Swaps in a nanobody against ParE

The target is plasmid stabilization system protein ParE: MAYNVKISPVAKAEVRKAVAYYRKEASLKVAQNFVADYELTLKKIVQKPFFQIYYKDFRGLTFSKYPYIIFYQIDETNKFIFVKAVFNASQDIGKRPK

The starting nanobody, numbered sequentially along its chain, is: QVQLVESGGGLVQAGGSLRLSCAASGFDVSTYHMAWFRRAPGKEREFVAAIIWFSDIAFYTDSVKGRFTISRDHAKNTVSLQMNSLRPEDTAVYYCAATQYYRNVLEAESYQYWGQGTRVTVSA

Co-folded model of the target and the binder:
Amino acid sequence: MAYNVKISPVAKAEVRKAVAYYRKEASLKVAQNFVADYELTLKKIVQKPFFQIYYKDFRGLTFSKYPYIIFYQIDETNKFIFVKAVFNASQDIGKRPK
Amino acid sequence: QVQLVESGGGLVQAGGSLRLSCAASGFDVSTYHMAWFRRAPGKEREFVAAIIWFSDIAFYTDSVKGRFTISRDHAKNTVSLQMNSLRPEDTAVYYCAATQYYRNVLEAESYQYWGQGTRVTVSA
């Protein structure tokens, strides 16, 4: 399976915001563990990209240990995975893609 | 064959600046977590800074945050550490390290590849 990953500027900013939050409110270790969970979740998507559709053609996969979800789209023709959003799934339903 | 070669170390007075560089060969720095560790005389290696391959997110140990900046140059296949406002306690051998898939980028045991180090001496 040879999918390449592209991460949107919005998703990058959302991850940076989460990292800053955990760095400030918890610790360097907790913030690093968040990024490790993000990396694991991305690897799962690359290995098996066709997870549950949440909204239109956006698919999602929740993190293992943190209450975050990666929303992404697949370009099957060109073998790309486009990460569109990374946000806290438990905080604000109105910010989820519809 | 993977190689990491550090450069830019030297002697500098307190309050000064140095820029360390790590030239990578055998892999693309944009596909690896890259880090700087340091070893002061008589001490264990300690984490200084890391940059995450998929997001350019950087982590810094508390004692260097705000003074040091880690960055990548994809065209040159290098990782750099800009060190400002240097203090005598920053005196150490600085090591560049790389890993592709480790969960804890703050620990030296997570890193697969290491450079030989470059010496930084900060005089009072």

Every structure and binding outcome here comes from a model, and none has been measured.

1. Binder F59, in CDR2, rests against target V19, L28, A31, Q32 and V35, while binder N104, in CDR3, touches target Q32. Do F59W and N104Q confer improved recognition of the target? No, predicted recognition worsens, and the start remains the parent sequence. No reliable pose emerges. Tryptophan may be too large for this mostly nonpolar patch, but either swap could be responsible.

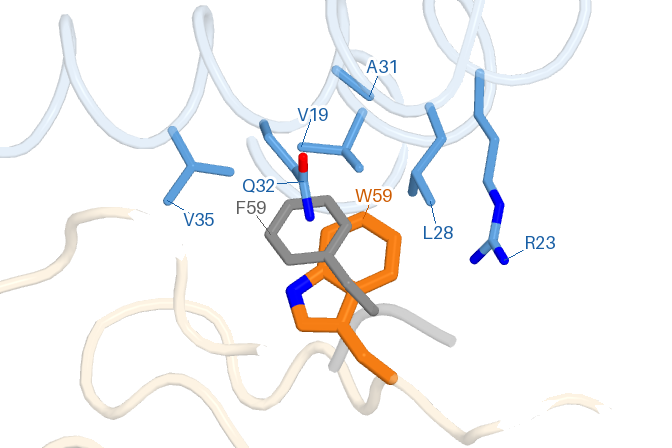
F59W is shown near target V19, L28, Q32 and V35, with the old side chain gray, the new one orange and target residues blue. Here and below, any dashes link polar atoms that lie close in one sampled model; the text follows the consensus of the predictions, so the two can differ.

2. Binder S55, in CDR2, has no stable contact, and binder Y102, in CDR3, grazes target E39. What would you expect if S55L and Y102G were applied? Expect much stronger predicted binding; this candidate becomes the parent sequence. L55 lies against target V15 and Y38 and makes a backbone hydrogen bond to target R16, while the G102 backbone bonds to E39. Binder D56 and I57 also reach R16, and binder Y101 meets E39. Binder W53 and F54 lose E39, and F54 loses Y38. Leucine probably adds hydrophobic burial and glycine allows a closer approach, though this candidate cannot separate their effects.

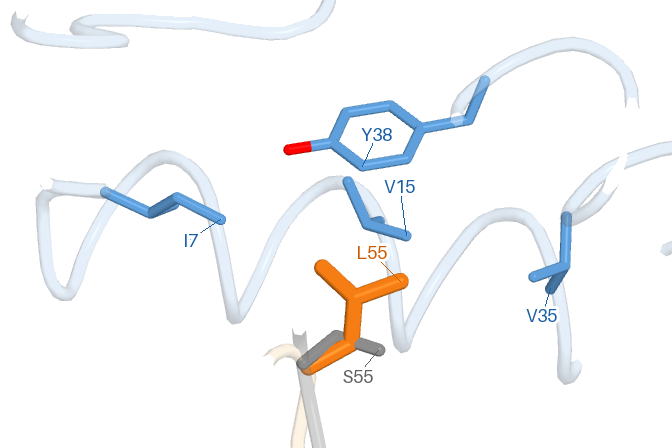
S55L is shown with target I7, V15, V35 and Y38.

3. Binder W53, in CDR2, now has no lasting contact with the target. May I ask whether W53A is bad news for binding? No, the prediction is good news, and A53 joins L55 and G102 in the parent sequence. Alanine makes no steady contact either, and binder D56 loses its backbone bond to target R16. The contacts do not explain the gain.

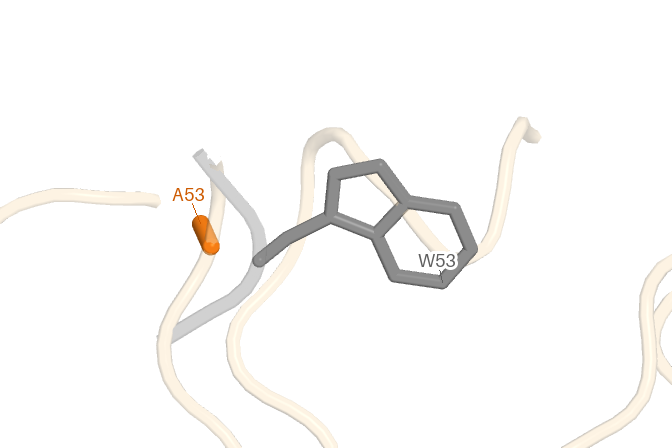
W53A is shown with no target residue near enough to draw.

4. In CDR3, binder V105 brushes target Q32, and binder L106 leans on target L28 and Q32. V105A with L106H: keep or toss, binding-wise? Toss; modelled binding worsens greatly. The binder cannot be placed with confidence. Polar histidine may be a poor neighbor for L28, although neither swap is tested alone.

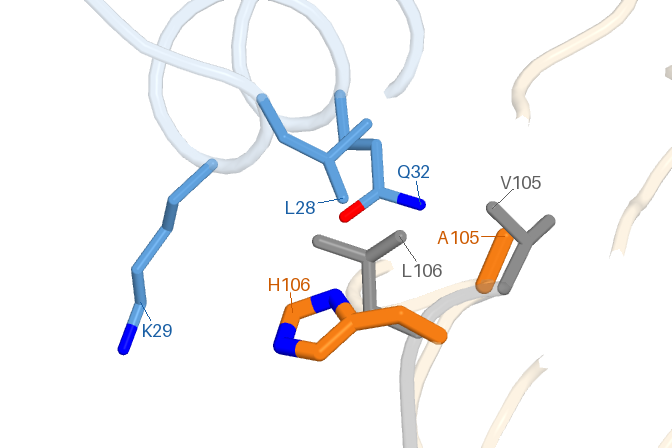
V105A and L106H appear beside target L28, K29 and Q32.

5. Binder L55 touches target Y38 and has a backbone bond to target R16, while binder G102 bonds to target E39. Before L55T and G102T go on the order sheet, do they hurt binding? Yes, predicted binding suffers badly. Neither threonine holds a contact. Binder H33 and Y101 lose E39, and binder I57 trades R16 for target V35. Short, branched threonine probably offers neither leucine's reach nor glycine's flexibility.

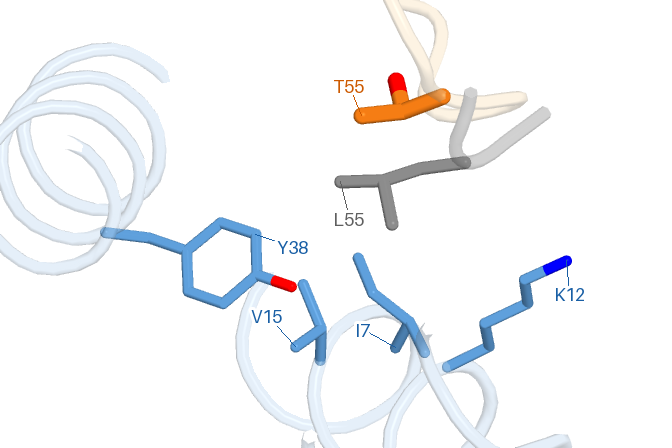
L55T is drawn with target I7, K12, V15 and Y38.

6. Binder L55 spans target R16 and Y38. Does the L55G candidate represent an improvement in binding? No, it is a large predicted regression, with no dependable pose. This single swap shows that leucine matters here, probably because its side chain covers nonpolar surface, though glycine may also loosen the loop.

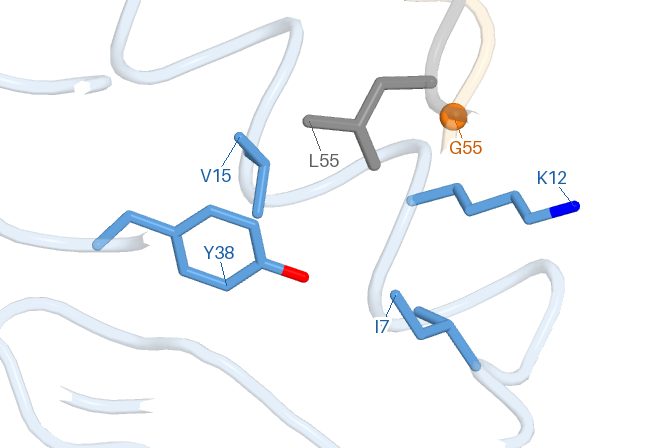
L55G is drawn with target I7, K12, V15 and Y38.

7. Binder F54, in CDR2, only skims target K12, while binder L106 contacts target L28 and Q32. Do F54E and L106S confer improved recognition? No, computed recognition worsens sharply. E54 still only skims K12, forming no salt bridge. S106 hydrogen-bonds to Q32 but leaves L28, binder N104 shifts from Q32 to target K29, and binder G102 loses its bond to target E39. The new polar contacts apparently do not make up for those lost.

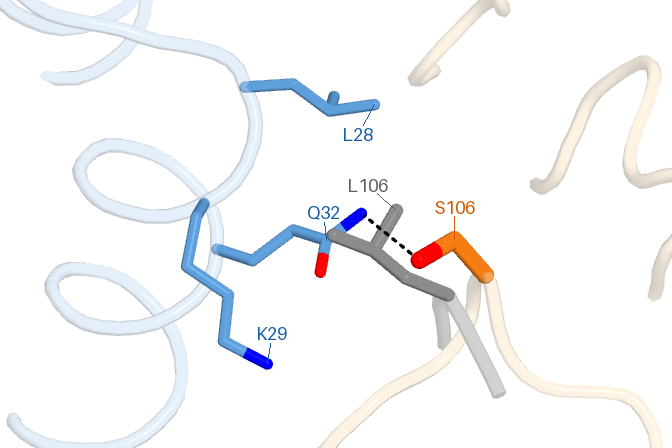
L106S appears beside target L28, K29 and Q32.

8. Binder F54 has just that glancing contact with target K12. What would you expect if F54I were applied alone? Expect roughly unchanged binding in the model, so the parent sequence keeps F54. Isoleucine lightly touches target I7 and K12, suggesting a peripheral position where either hydrophobic side chain will serve.

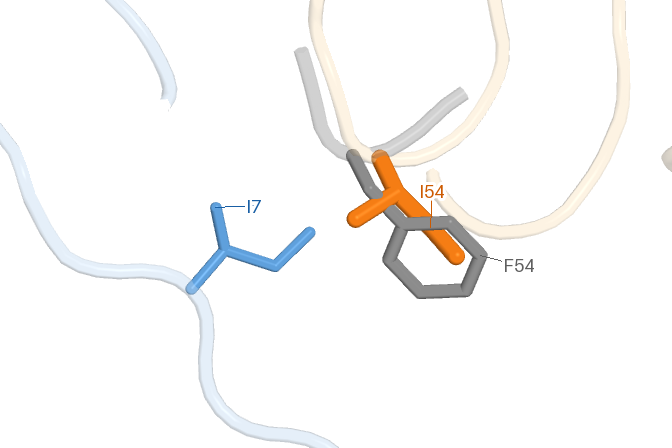
F54I is shown next to target I7.

9. Binder I57, in CDR2, nestles against target V15, R16 and V19, and binder Y101, in CDR3, lies on target E39. Might I ask whether I57W with Y101D is bad news for binding? Yes, the prediction is very bad news. No trustworthy pose is found. Tryptophan could crowd the target helix, and aspartate could repel E39.

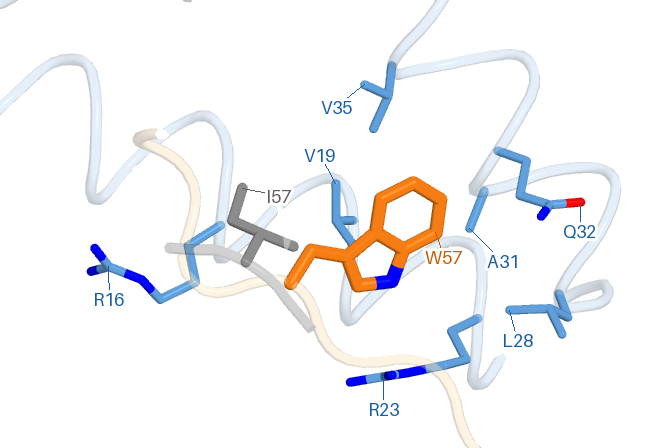
I57W is shown among target residues including R16, V19 and V35.

10. Binder G102 bonds through its backbone to target E39. G102L: keep or toss? Toss; predicted binding is far weaker. Leucine touches target V35, A36 and E39, but the backbone bond disappears, binder Y101 leaves E39, and binder N104 and L106 no longer press against target Q32. A side chain here seems to displace CDR3, costing more than its own contacts supply.

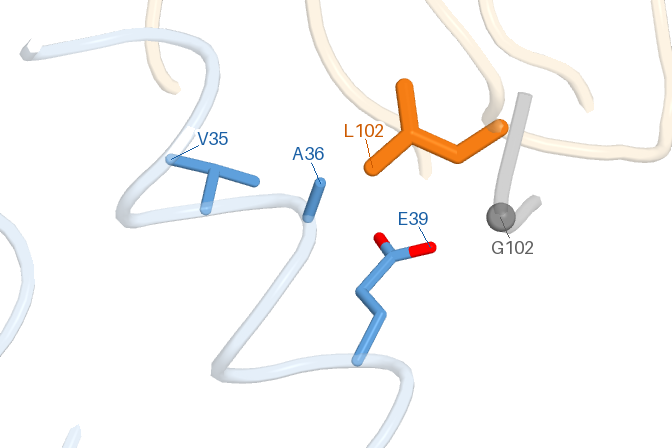
G102L is drawn with target V35, A36 and E39.

11. Binder L55 meets target R16 and Y38, and binder L106 meets target L28 and Q32. Before ordering L55R with L106R, should we expect harm to binding? Yes, modelled binding suffers severely, and the pose is uncertain. Charge repulsion is plausible, since both arginines would sit near basic target residues such as K12, R16 and K29.

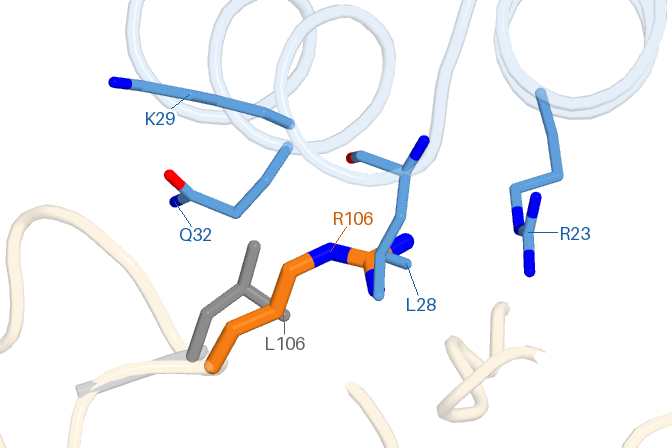
L106R, overlaid on the parent sequence's pose, appears with target R23, L28, K29 and Q32.

12. Binder N104 touches and hydrogen-bonds to target Q32, and binder L106 rests on target L28 and Q32. Does the candidate with N104R and L106V represent an improvement? No, it is a predicted regression. R104 still touches Q32 but bonds to target N33 instead. V106 retains both neighbors and adds a backbone bond to Q32, and binder E107 also bonds there. These contacts offer no clear reason for the decline.

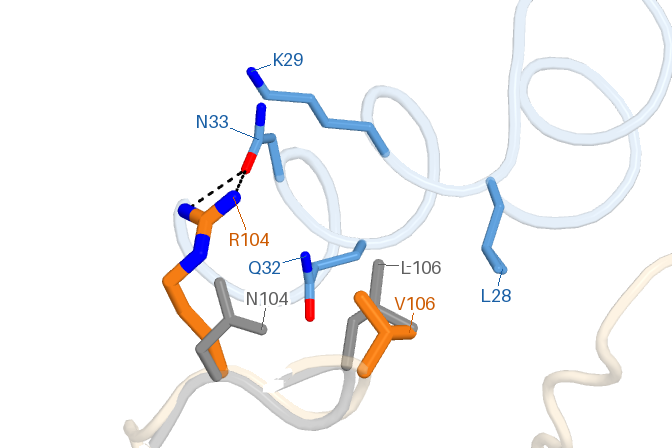
N104R and L106V appear with target L28, K29, Q32 and N33.

13. Binder V105 scarcely reaches target Q32, while binder L106 sits against target L28 and Q32. Do V105T and L106G confer improved recognition? No; predicted recognition is about the same, and the parent sequence stays. T105 hydrogen-bonds to Q32, which G106 merely grazes. Binder D56 gains a salt bridge to target R16, and binder N104 a bond to target N33. These may offset lost packing on target V15, L28, Q32 and Y38.

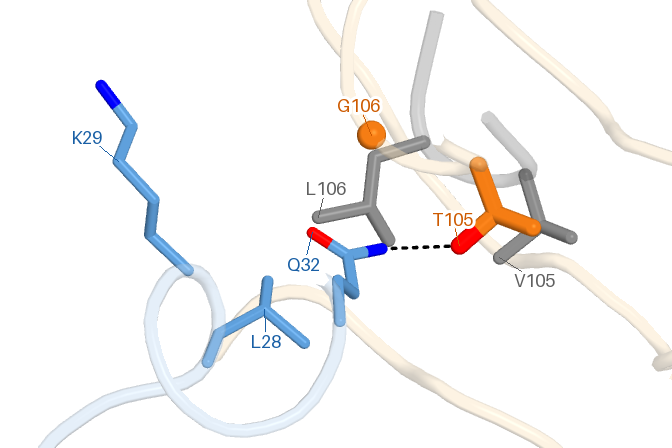
V105T and L106G appear with target L28, K29 and Q32.

14. Binder I57 covers target V15, R16 and V19, and binder G102 has its backbone bond to target E39. What would you expect from I57L with G102H? Expect much weaker binding, the model suggests. L57 loses V15. H102 touches and hydrogen-bonds to E39, but the backbone bond and binder Y101's contact are gone. Altered branching at 57, added bulk at 102 or both may be responsible.

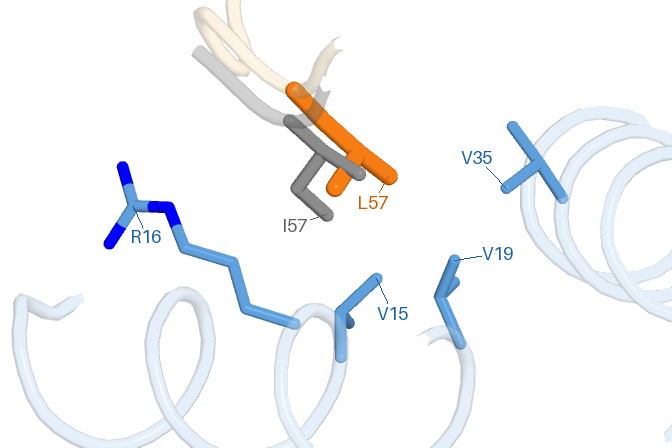
I57L is shown with target V15, R16, V19 and V35.

15. Binder H33, in CDR1, hydrogen-bonds to target E39, which binder Y101 also touches. May I ask if H33I with Y101D is bad news? Yes, it is very bad news for predicted binding. Neither new residue keeps a stable contact, and binder G102's backbone bond moves from E39 to target Q32. Removing a hydrogen-bonding side chain while adding negative charge probably dismantles the site that receives E39.

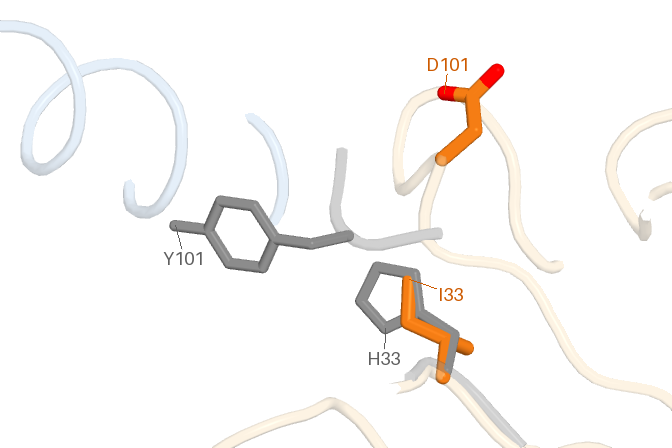
H33I and Y101D are shown with the old binder overlaid on the new pose and no target residue near enough to draw.

16. Binder Y101 and G102 both engage target E39, by packing and a backbone bond respectively. Y101H with G102R: keep or toss? Toss; computed binding worsens. R102 forms a salt bridge with E39, touches target A36 and bonds to the backbone of target Q32. However, H101 holds no contact and binder H33 loses E39. Complementary charge seems insufficient to replace the earlier arrangement.

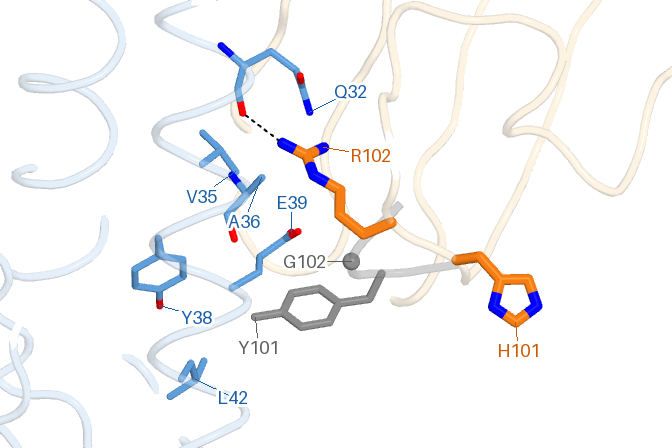
Y101H and G102R are drawn with target residues including Q32, A36 and E39.

17. Binder I57 contacts target V15, R16 and V19, and binder F59 contacts target V19, L28, A31, Q32 and V35. Before I57R and F59M go on the order sheet, do they hurt binding? Yes, predicted binding suffers greatly, and no convincing pose remains. Arginine likely suits neither the valines nor R16, and flexible methionine may not replace a flat ring.

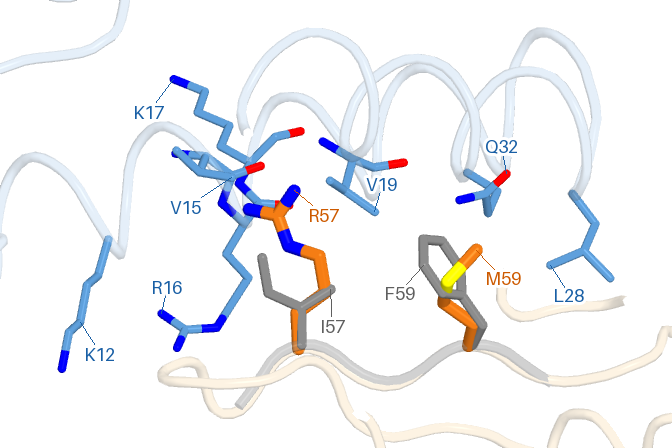
I57R and F59M, overlaid on the parent sequence's pose, appear near target V15, R16, V19, L28 and Q32.

18. Binder L55 lies against target Y38 and makes a backbone bond to target R16. Does the L55Y candidate represent an improvement in binding? No, the model predicts a regression. Tyrosine contacts target K12, V15 and Y38 and hydrogen-bonds to Y38, but the R16 bond is lost. The larger ring may push the backbone out of position.

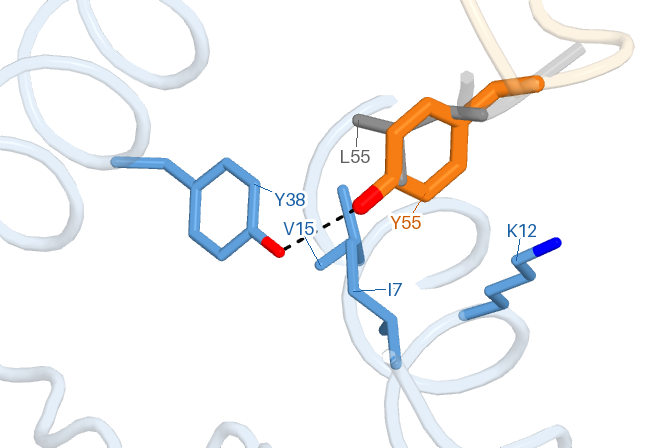
L55Y is drawn with target I7, K12, V15 and Y38.

The best design is candidate 3, which carries W53A, S55L and Y102G. It has a confidently modelled interface and is predicted to bind far better than the start: QVQLVESGGGLVQAGGSLRLSCAASGFDVSTYHMAWFRRAPGKEREFVAAIIAFLDIAFYTDSVKGRFTISRDHAKNTVSLQMNSLRPEDTAVYYCAATQYGRNVLEAESYQYWGQGTRVTVSA

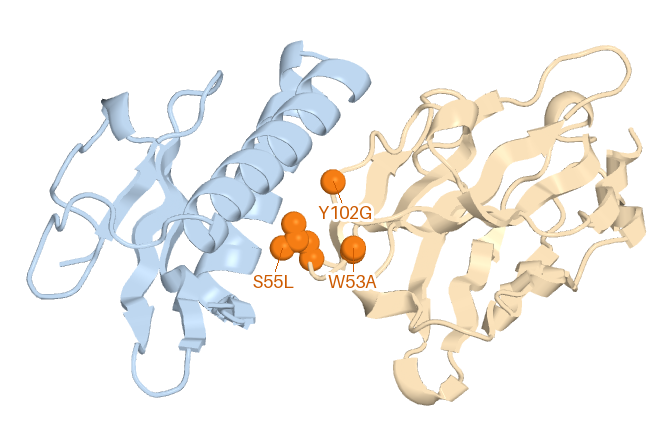
The final complex shows the target in pale blue and the binder in pale orange, with side chains that differ from the start as orange spheres.

The predictions favor a hydrophobic CDR2 against the target's helices: leucine at binder position 55 by target R16 and Y38, isoleucine at 57 by target V15 and V19, and phenylalanine at 59 among target V19, L28 and V35. Positions 57 and 59 change only in paired swaps, so their preferences are less certain. Alanine is favored over tryptophan at 53, and 54 accepts phenylalanine or isoleucine. Untested supporting contacts include binder F47 on target L28, binder I52 on target V35, and binder Y60 and D62 on target R23.

Around target E39, the predictions favor a hydrogen-bonding histidine at binder position 33, tyrosine at 101 and glycine at 102. Binder N104 and L106 hold target Q32 and L28, although glycine at 106 is tolerated alongside T105. They disfavor side chains at 102, small residues or tyrosine at 55, and candidates that put negative charge near target E39 or positive charge near target R16 and K29. Extra contacts tend not to pay when they cost the backbone bonds at binder positions 55 and 102.